Scientist: A tryptophan sits on a strand at this site of our target, a SnoaL-like domain-containing protein.

The target sequence is: MGDALKDTRAAVEAYLAALNAHDADAVAACVAEDFVNEHTSSLGRSRSGRAEYRAALTGFLEDFGDLHYLPERFLVDGESAAVPYVMTFRMRSAGDRPVRVRGVFVFTVAHGLITRRTDYWDSGEVQRQLA

The starting minibinder, 71 residues long, is: SDDDNLTDPEVREKGRKLMRRVMKVAEKNPGNTDPDFRRKLNQAIEAAFMALKSASPEGVKLTKKLLKQIE

Predicted complex (target, then binder):
Amino acid sequence: MGDALKDTRAAVEAYLAALNAHDADAVAACVAEDFVNEHTSSLGRSRSGRAEYRAALTGFLEDFGDLHYLPERFLVDGESAAVPYVMTFRMRSAGDRPVRVRGVFVFTVAHGLITRRTDYWDSGEVQRQLA
Amino acid sequence: SDDDNLTDPEVREKGRKLMRRVMKVAEKNPGNTDPDFRRKLNQAIEAAFMALKSASPEGVKLTKKLLKQIE
Repeated sequence: MGDALKDTRAAVEAYLAALNAHDADAVAACVAEDFVNEHTSSLGRSRSGRAEYRAALTGFLEDFGDLHYLPERFLVDGESAAVPYVMTFRMRSAGDRPVRVRGVFVFTVAHGLITRRTDYWDSGEVQRQLA
Repeated sequence: SDDDNLTDPEVREKGRKLMRRVMKVAEKNPGNTDPDFRRKLNQAIEAAFMALKSASPEGVKLTKKLLKQIE
């Protein structure tokens, strides 16, 4: 039981470190083949599969300059984790304007790999900062 | 429509162009306090952002619609 909690946290920490390194191959290596990336926004596009997720990462990392996720807490329960975060980036298509968004990632982990990420965030902060 | 079959890179390229257009509308109208204009501009920013955050074709479609109303 203690090992499962450490494994869950380690998988999530490796994933966030890979994102913060802007290393798309390392990010994809942290997720399961059947990984689901879920966005809860009505305009969001959720994706299934490591390959489809990897294919989308290159463009995402190019559009979101200096991307950084700062985890504020790791709330781990078995194979699930909730991670409140601060996301900072420069929006390349908006003149490199800095944006700071708070949100929560919810993860499920199996066999040391992330099987699901659900991303909750406040779109109102983005419109206010880019307006 | 051909827009329904866009690849992620194609959606992102449209999203980049749309975001630049949205930001130009904001730049050209700094003193426009009309509530309808402000609401549509804010919605366009959000939609263009989602076209880029998740390669959302729905974000592209909504941004185009809103730009016709505020450009």

Colleague: All the structures and outcomes we discuss are a model's predictions, plausible but never measured.

Scientist: If you try K53M and S54T in the binder's second helix, what do you anticipate?

Colleague: A predicted improvement, so this mutant becomes the template. Met53 trades lysine's contacts with target Asp119 and Trp121 for hydrophobic packing against Phe60 and Met87. Thr54 keeps serine's hydrogen bonds and also touches target Gly44. Added packing may outweigh the lost Asp119 salt bridge, though either mutation could be responsible.

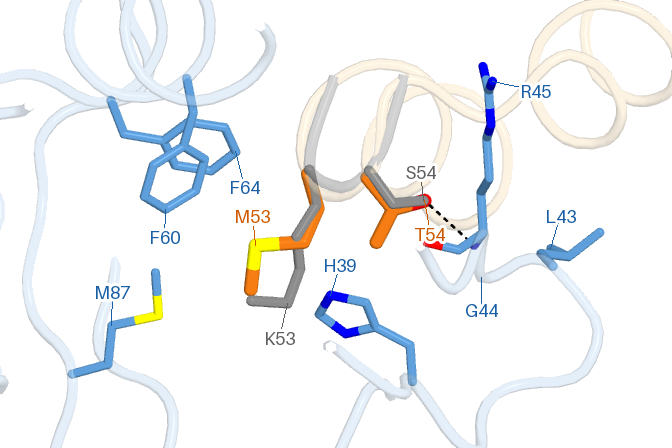
K53M and S54T, with old side chains gray, new ones orange, and target residues including Gly44, Phe60 and Met87 blue. Here and below, any dashes link polar atoms that lie close in one sampled model; the text counts only contacts that most of the models share.

Scientist: What is the net effect of R16Q, M50Q and S56Y on that template?

Colleague: A large predicted loss. In helix 1, Gln16 reduces a salt bridge with target Asp63 to a hydrogen bond. The loop's Tyr56 loses serine's hydrogen bond to the target Leu43 backbone, while Gln50 puts a polar group against Leu43 and Trp121. Each could contribute.

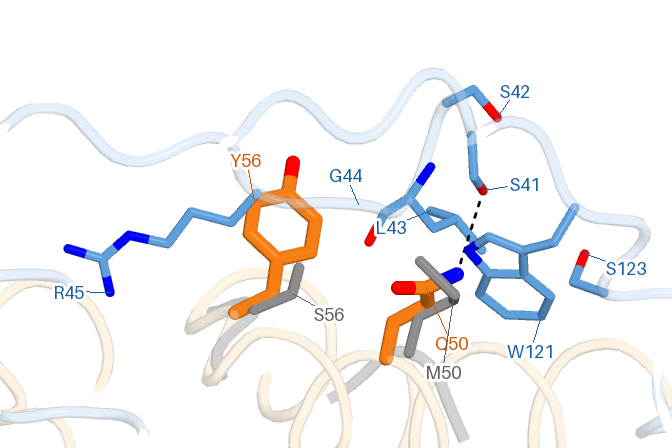
M50Q and S56Y beside target Leu43, Arg45 and Trp121.

Scientist: Is binding preserved with M53E and A55E?

Colleague: Essentially yes, by prediction, and the template stays. Glu53 leaves target Met87 and lies near the like-charged Asp119, but the loop's Glu55 gains a salt bridge with target Arg47. These effects may cancel.

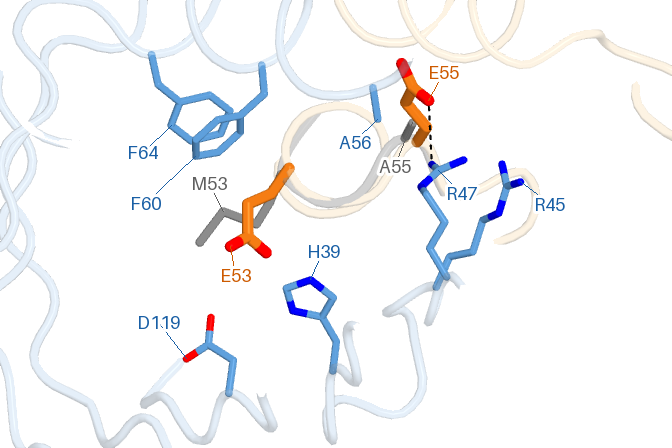
M53E and A55E near target Arg47, Phe60 and Asp119.

Scientist: After M23F and L52A, how well does it bind?

Colleague: Much less well, the model predicts. In the template, Met23 in helix 1 meets target Ala94, Arg97 and Leu130, and Leu52 in helix 2 meets Phe64 and Met91. The mutant cannot be placed reliably, so there are no new contacts to explain the drop.

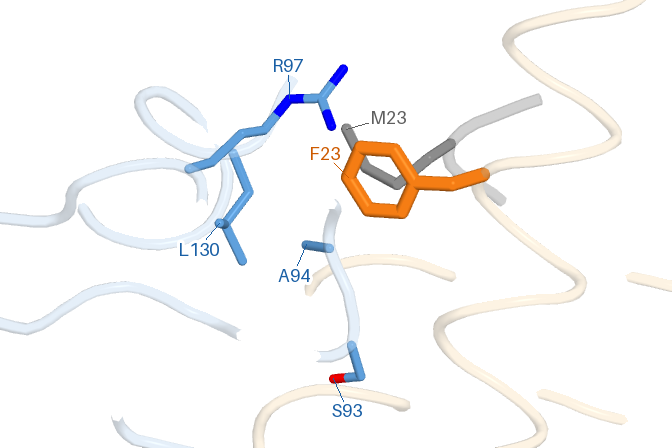
M23F with target Ala94, Arg97 and Leu130.

Scientist: What would you expect from R12E and M19H in helix 1?

Colleague: A steep predicted decline. Glu12 loses arginine's salt bridge to target Asp63 and only grazes Gly59 and Phe60. His19 hydrogen-bonds to target Ser93 but leaves Leu130. Reversing the charge near an aspartate is a plausible cost.

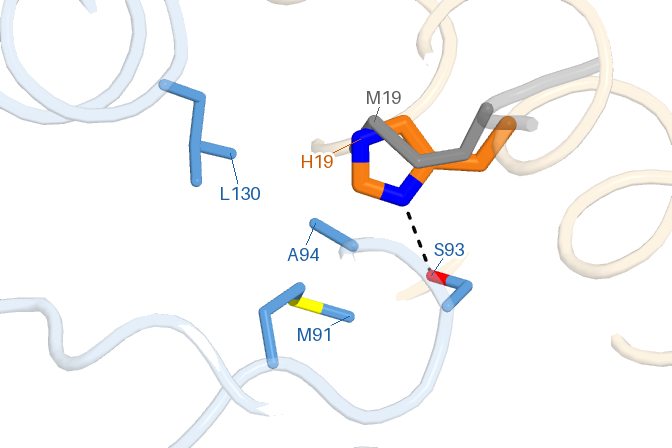
M19H among target Met91, Ser93 and Leu130.

Scientist: What do R16I, E58R and L62F do on balance?

Colleague: Modelled binding falls sharply. In helix 3, Arg58 gains hydrogen bonds to the target backbone at Ser42 and Gly44, and Phe62 still meets Leu43. Ile16, however, cannot pair with target Asp63, which may outweigh those new bonds.

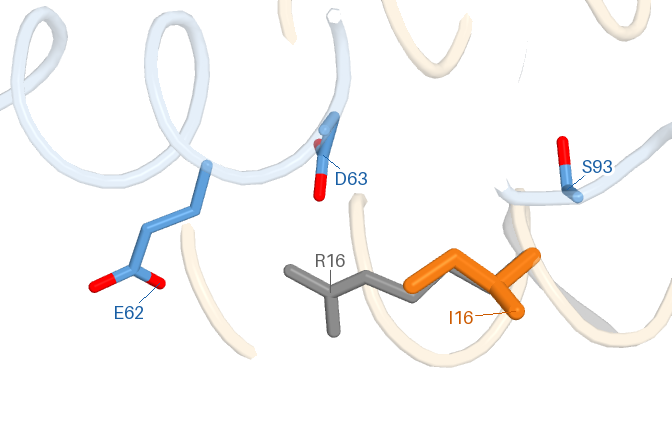
R16I beside target Glu62, Asp63 and Ser93.

Scientist: Does binding hold up with R12K, F49L and S56N?

Colleague: No, it is predicted to weaken. Lys12 keeps the salt bridge to target Asp63 but leaves Gly59 and Phe60. In helix 2, the smaller Leu49 no longer reaches target Phe89 or Met91, while the loop's Asn56 retains the hydrogen bond to Leu43. Lost packing seems the likely cost.

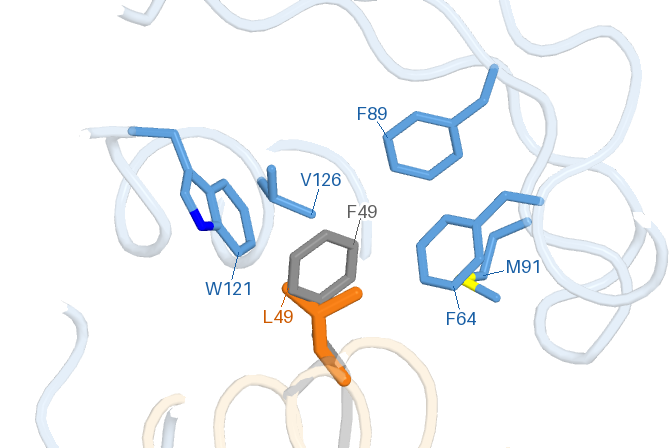
F49L among target Phe64, Phe89, Met91 and Trp121.

Scientist: How well does it bind after D8Q, N42S and I45Y?

Colleague: Less well, by prediction. In helix 1, Gln8 exchanges salt bridges with target Arg45 and Arg47 for hydrogen bonds to Glu52. In helix 2, Ser42 still touches target Gln127, and Tyr45 adds a hydrogen bond to Arg97. Those bonds may not repay the lost charge pairing.

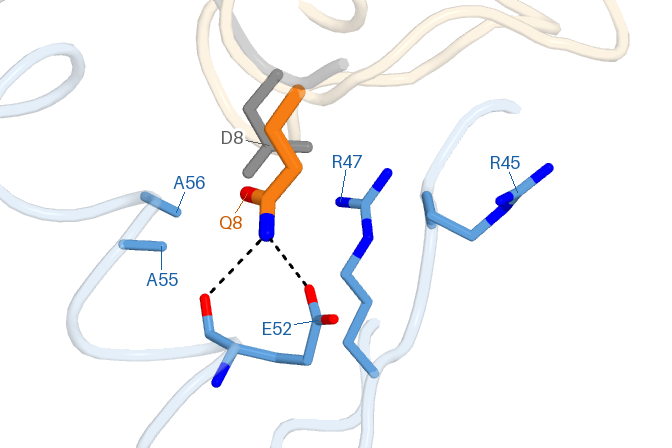
D8Q near target Arg45, Arg47 and Glu52.

Scientist: If you try A26V and E46D, what do you anticipate?

Colleague: Better predicted binding, and both mutations join the template. Val26 in helix 1 reaches target Ala131, where alanine makes no lasting contact. The shorter Asp46 in helix 2 keeps the hydrogen bond to target Ser123 and now rests against Gln127. Either may improve the fit.

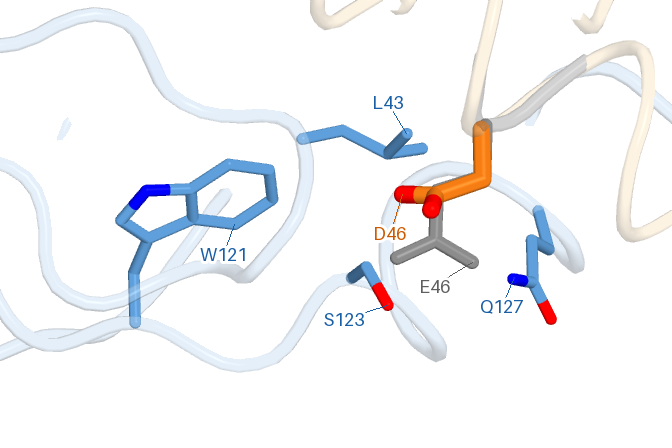
E46D beside target Ser123 and Gln127.

Scientist: What is the net effect of A47P and L52V?

Colleague: A large computed loss. Pro47 settles against target Leu43, and Val52 keeps leucine's partners, Phe64 and Met91, while adding Asp63. These contacts explain little, but proline and, more mildly, valine are poor helix formers and may unsettle helix 2.

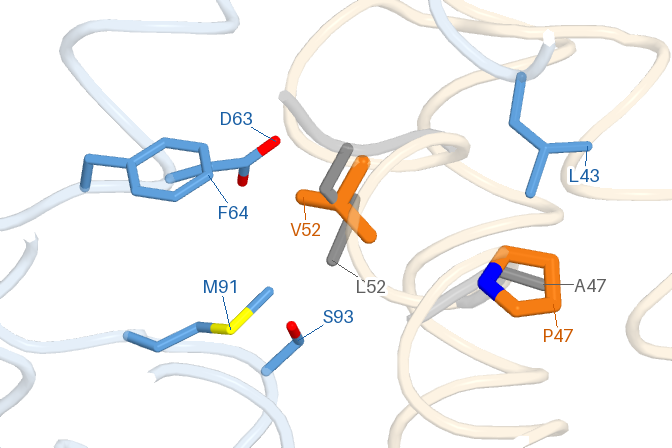
A47P and L52V with target Leu43, Phe64 and Met91.

Scientist: Is binding preserved in the R12K, R16D mutant?

Colleague: No, predicted binding is greatly reduced. Lys12 keeps arginine's contacts here, but Asp16 loses the salt bridge to target Asp63 and scarcely reaches Ser93. A negative charge probably suits this acidic patch poorly.

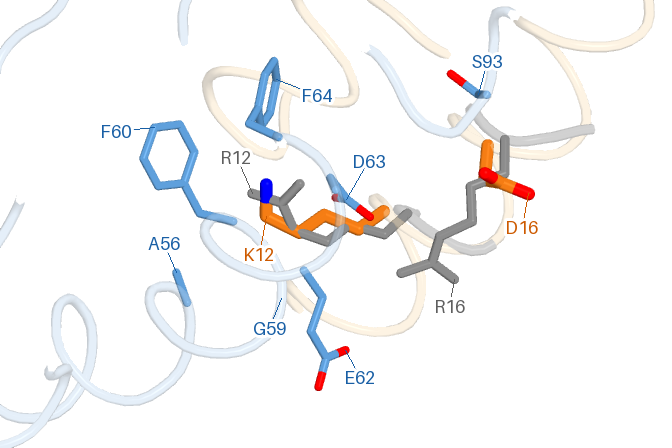
R12K and R16D near target Glu62, Asp63 and Ser93.

Scientist: After R12I, S56G and E58H, how does binding compare?

Colleague: It is expected to be weaker. Ile12 keeps target Gly59 but loses Phe60 and Asp63. Gly56 gives up the hydrogen bond to target Leu43, which His58, like the glutamate it replaces, only brushes. The missing polar links may account for the decline.

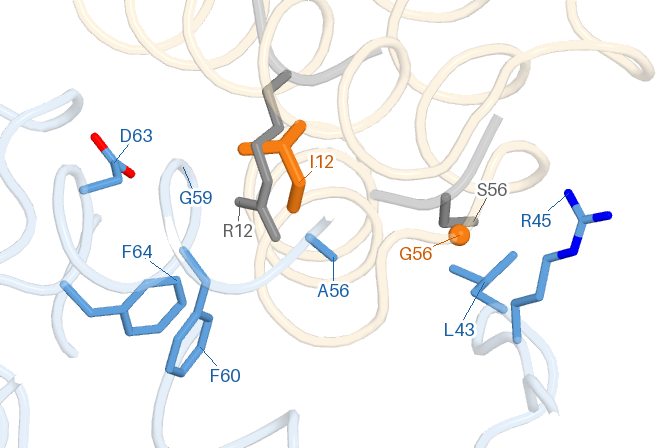
R12I and S56G with target Leu43, Gly59 and Asp63.

Scientist: What would you expect of V26I, I45T and A47R?

Colleague: A predicted decline. Ile26 still meets target Ala131, and the binder's new Arg47 lies against target Leu43. Thr45 keeps target Leu130 but swaps Ala131 for Gln127. More polar side chains may be a poor match for those leucines.

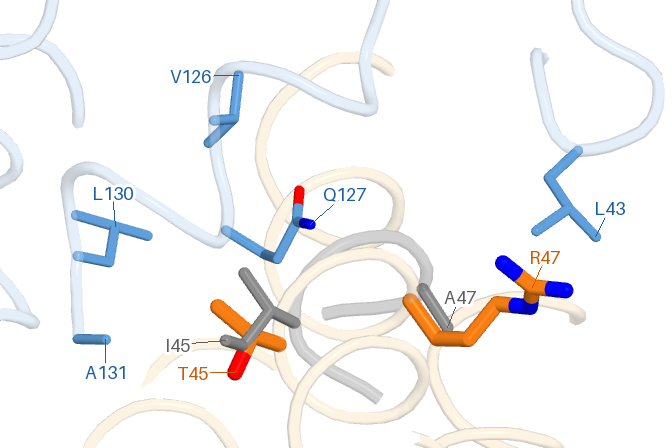
I45T and A47R beside target Leu43, Gln127 and Leu130.

Scientist: What do M23Y and I45E do overall?

Colleague: They cause a large modelled loss. Tyr23 loses target Leu130, while Glu45 leaves both Leu130 and Ala131 and hardly touches Gln127. This end of the target helix appears to need nonpolar cover.

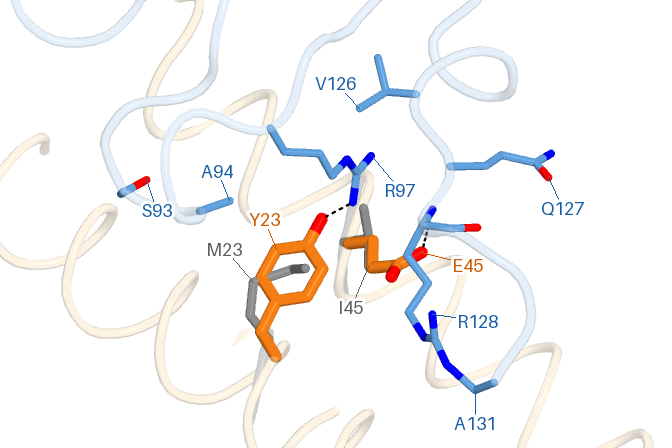
M23Y and I45E near target Arg97, Gln127 and Ala131.

Scientist: Is binding maintained with R38N and N42T in helix 2?

Colleague: No, it drops in the prediction. Asn38 loses only a glancing contact with target Ala131, and Thr42 still meets Gln127. The contacts offer no clear reason.

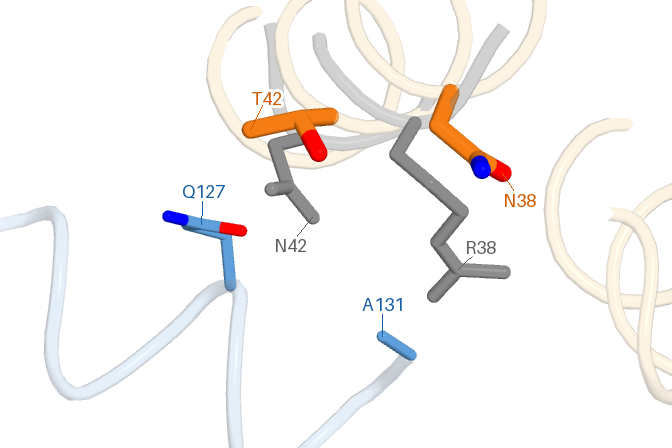
R38N and N42T with target Gln127 and Ala131.

Scientist: After N42G, F49M and L62Y, how well does it bind?

Colleague: Better, the model predicts, and this mutant becomes the template. Met49 keeps all of phenylalanine's target partners, including Phe89 and Met91, perhaps because it reaches further than leucine. Gly42 nearly lets go of target Gln127, and Tyr62 stays against Leu43. The contacts do not show which mutation supplies the gain.

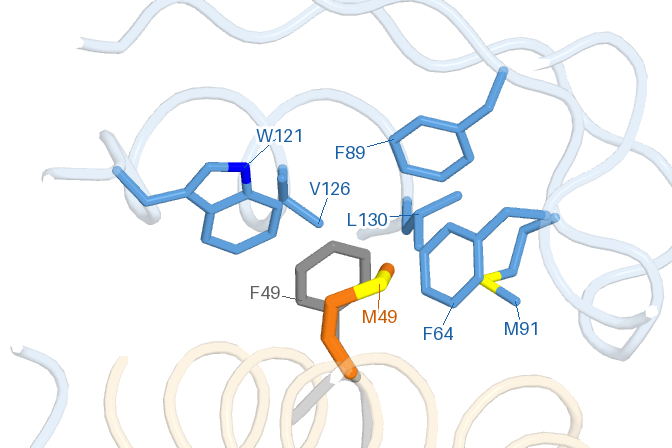
F49M among target Phe64, Phe89, Met91, Trp121 and Val126.

Scientist: Which design is best overall?

Colleague: That template, carrying A26V, N42G, E46D, F49M, K53M, S54T and L62Y. It is predicted to bind far better than the start, with a confidently modelled interface.

Its sequence is: SDDDNLTDPEVREKGRKLMRRVMKVVEKNPGNTDPDFRRKLGQAIDAAMMALMTASPEGVKYTKKLLKQIE

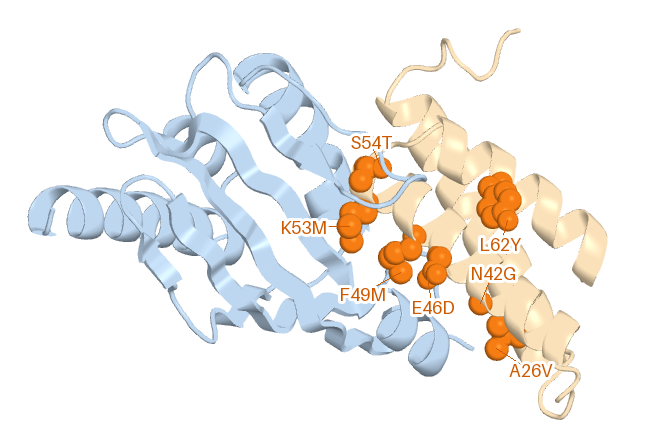
The final complex, with the target pale blue, the binder pale orange and side chains that differ from the start as orange spheres.

Scientist: So what does this target want from a binder?

Colleague: The predictions favor a hydrophobic center with charged edges, although the mutations come in groups, so each position's role is an inference. Binder Met49, Met50, Leu52 and Met53 cover the target surface around Phe64 and Trp121. Position 49 seems to need a nonpolar side chain with reach, whereas 53 accepts glutamate, at least alongside A55E. Nonpolar Met23, Val26 and Ile45 cover target Leu130 and Ala131.

At the edges, the model favors an acidic residue at binder position 8, facing target Arg45 and Arg47, and arginines at 12 and 16, facing target Asp63. Short polar side chains supply hydrogen bonds: Asp46 to target Ser123 and Gln127, and Thr54 and Ser56 to the backbone of the target loop containing Leu43.

The predictions argue against replacing either arginine, putting polar residues at 45 or aromatic ones at 23, shrinking Leu52, and placing proline within helix 2.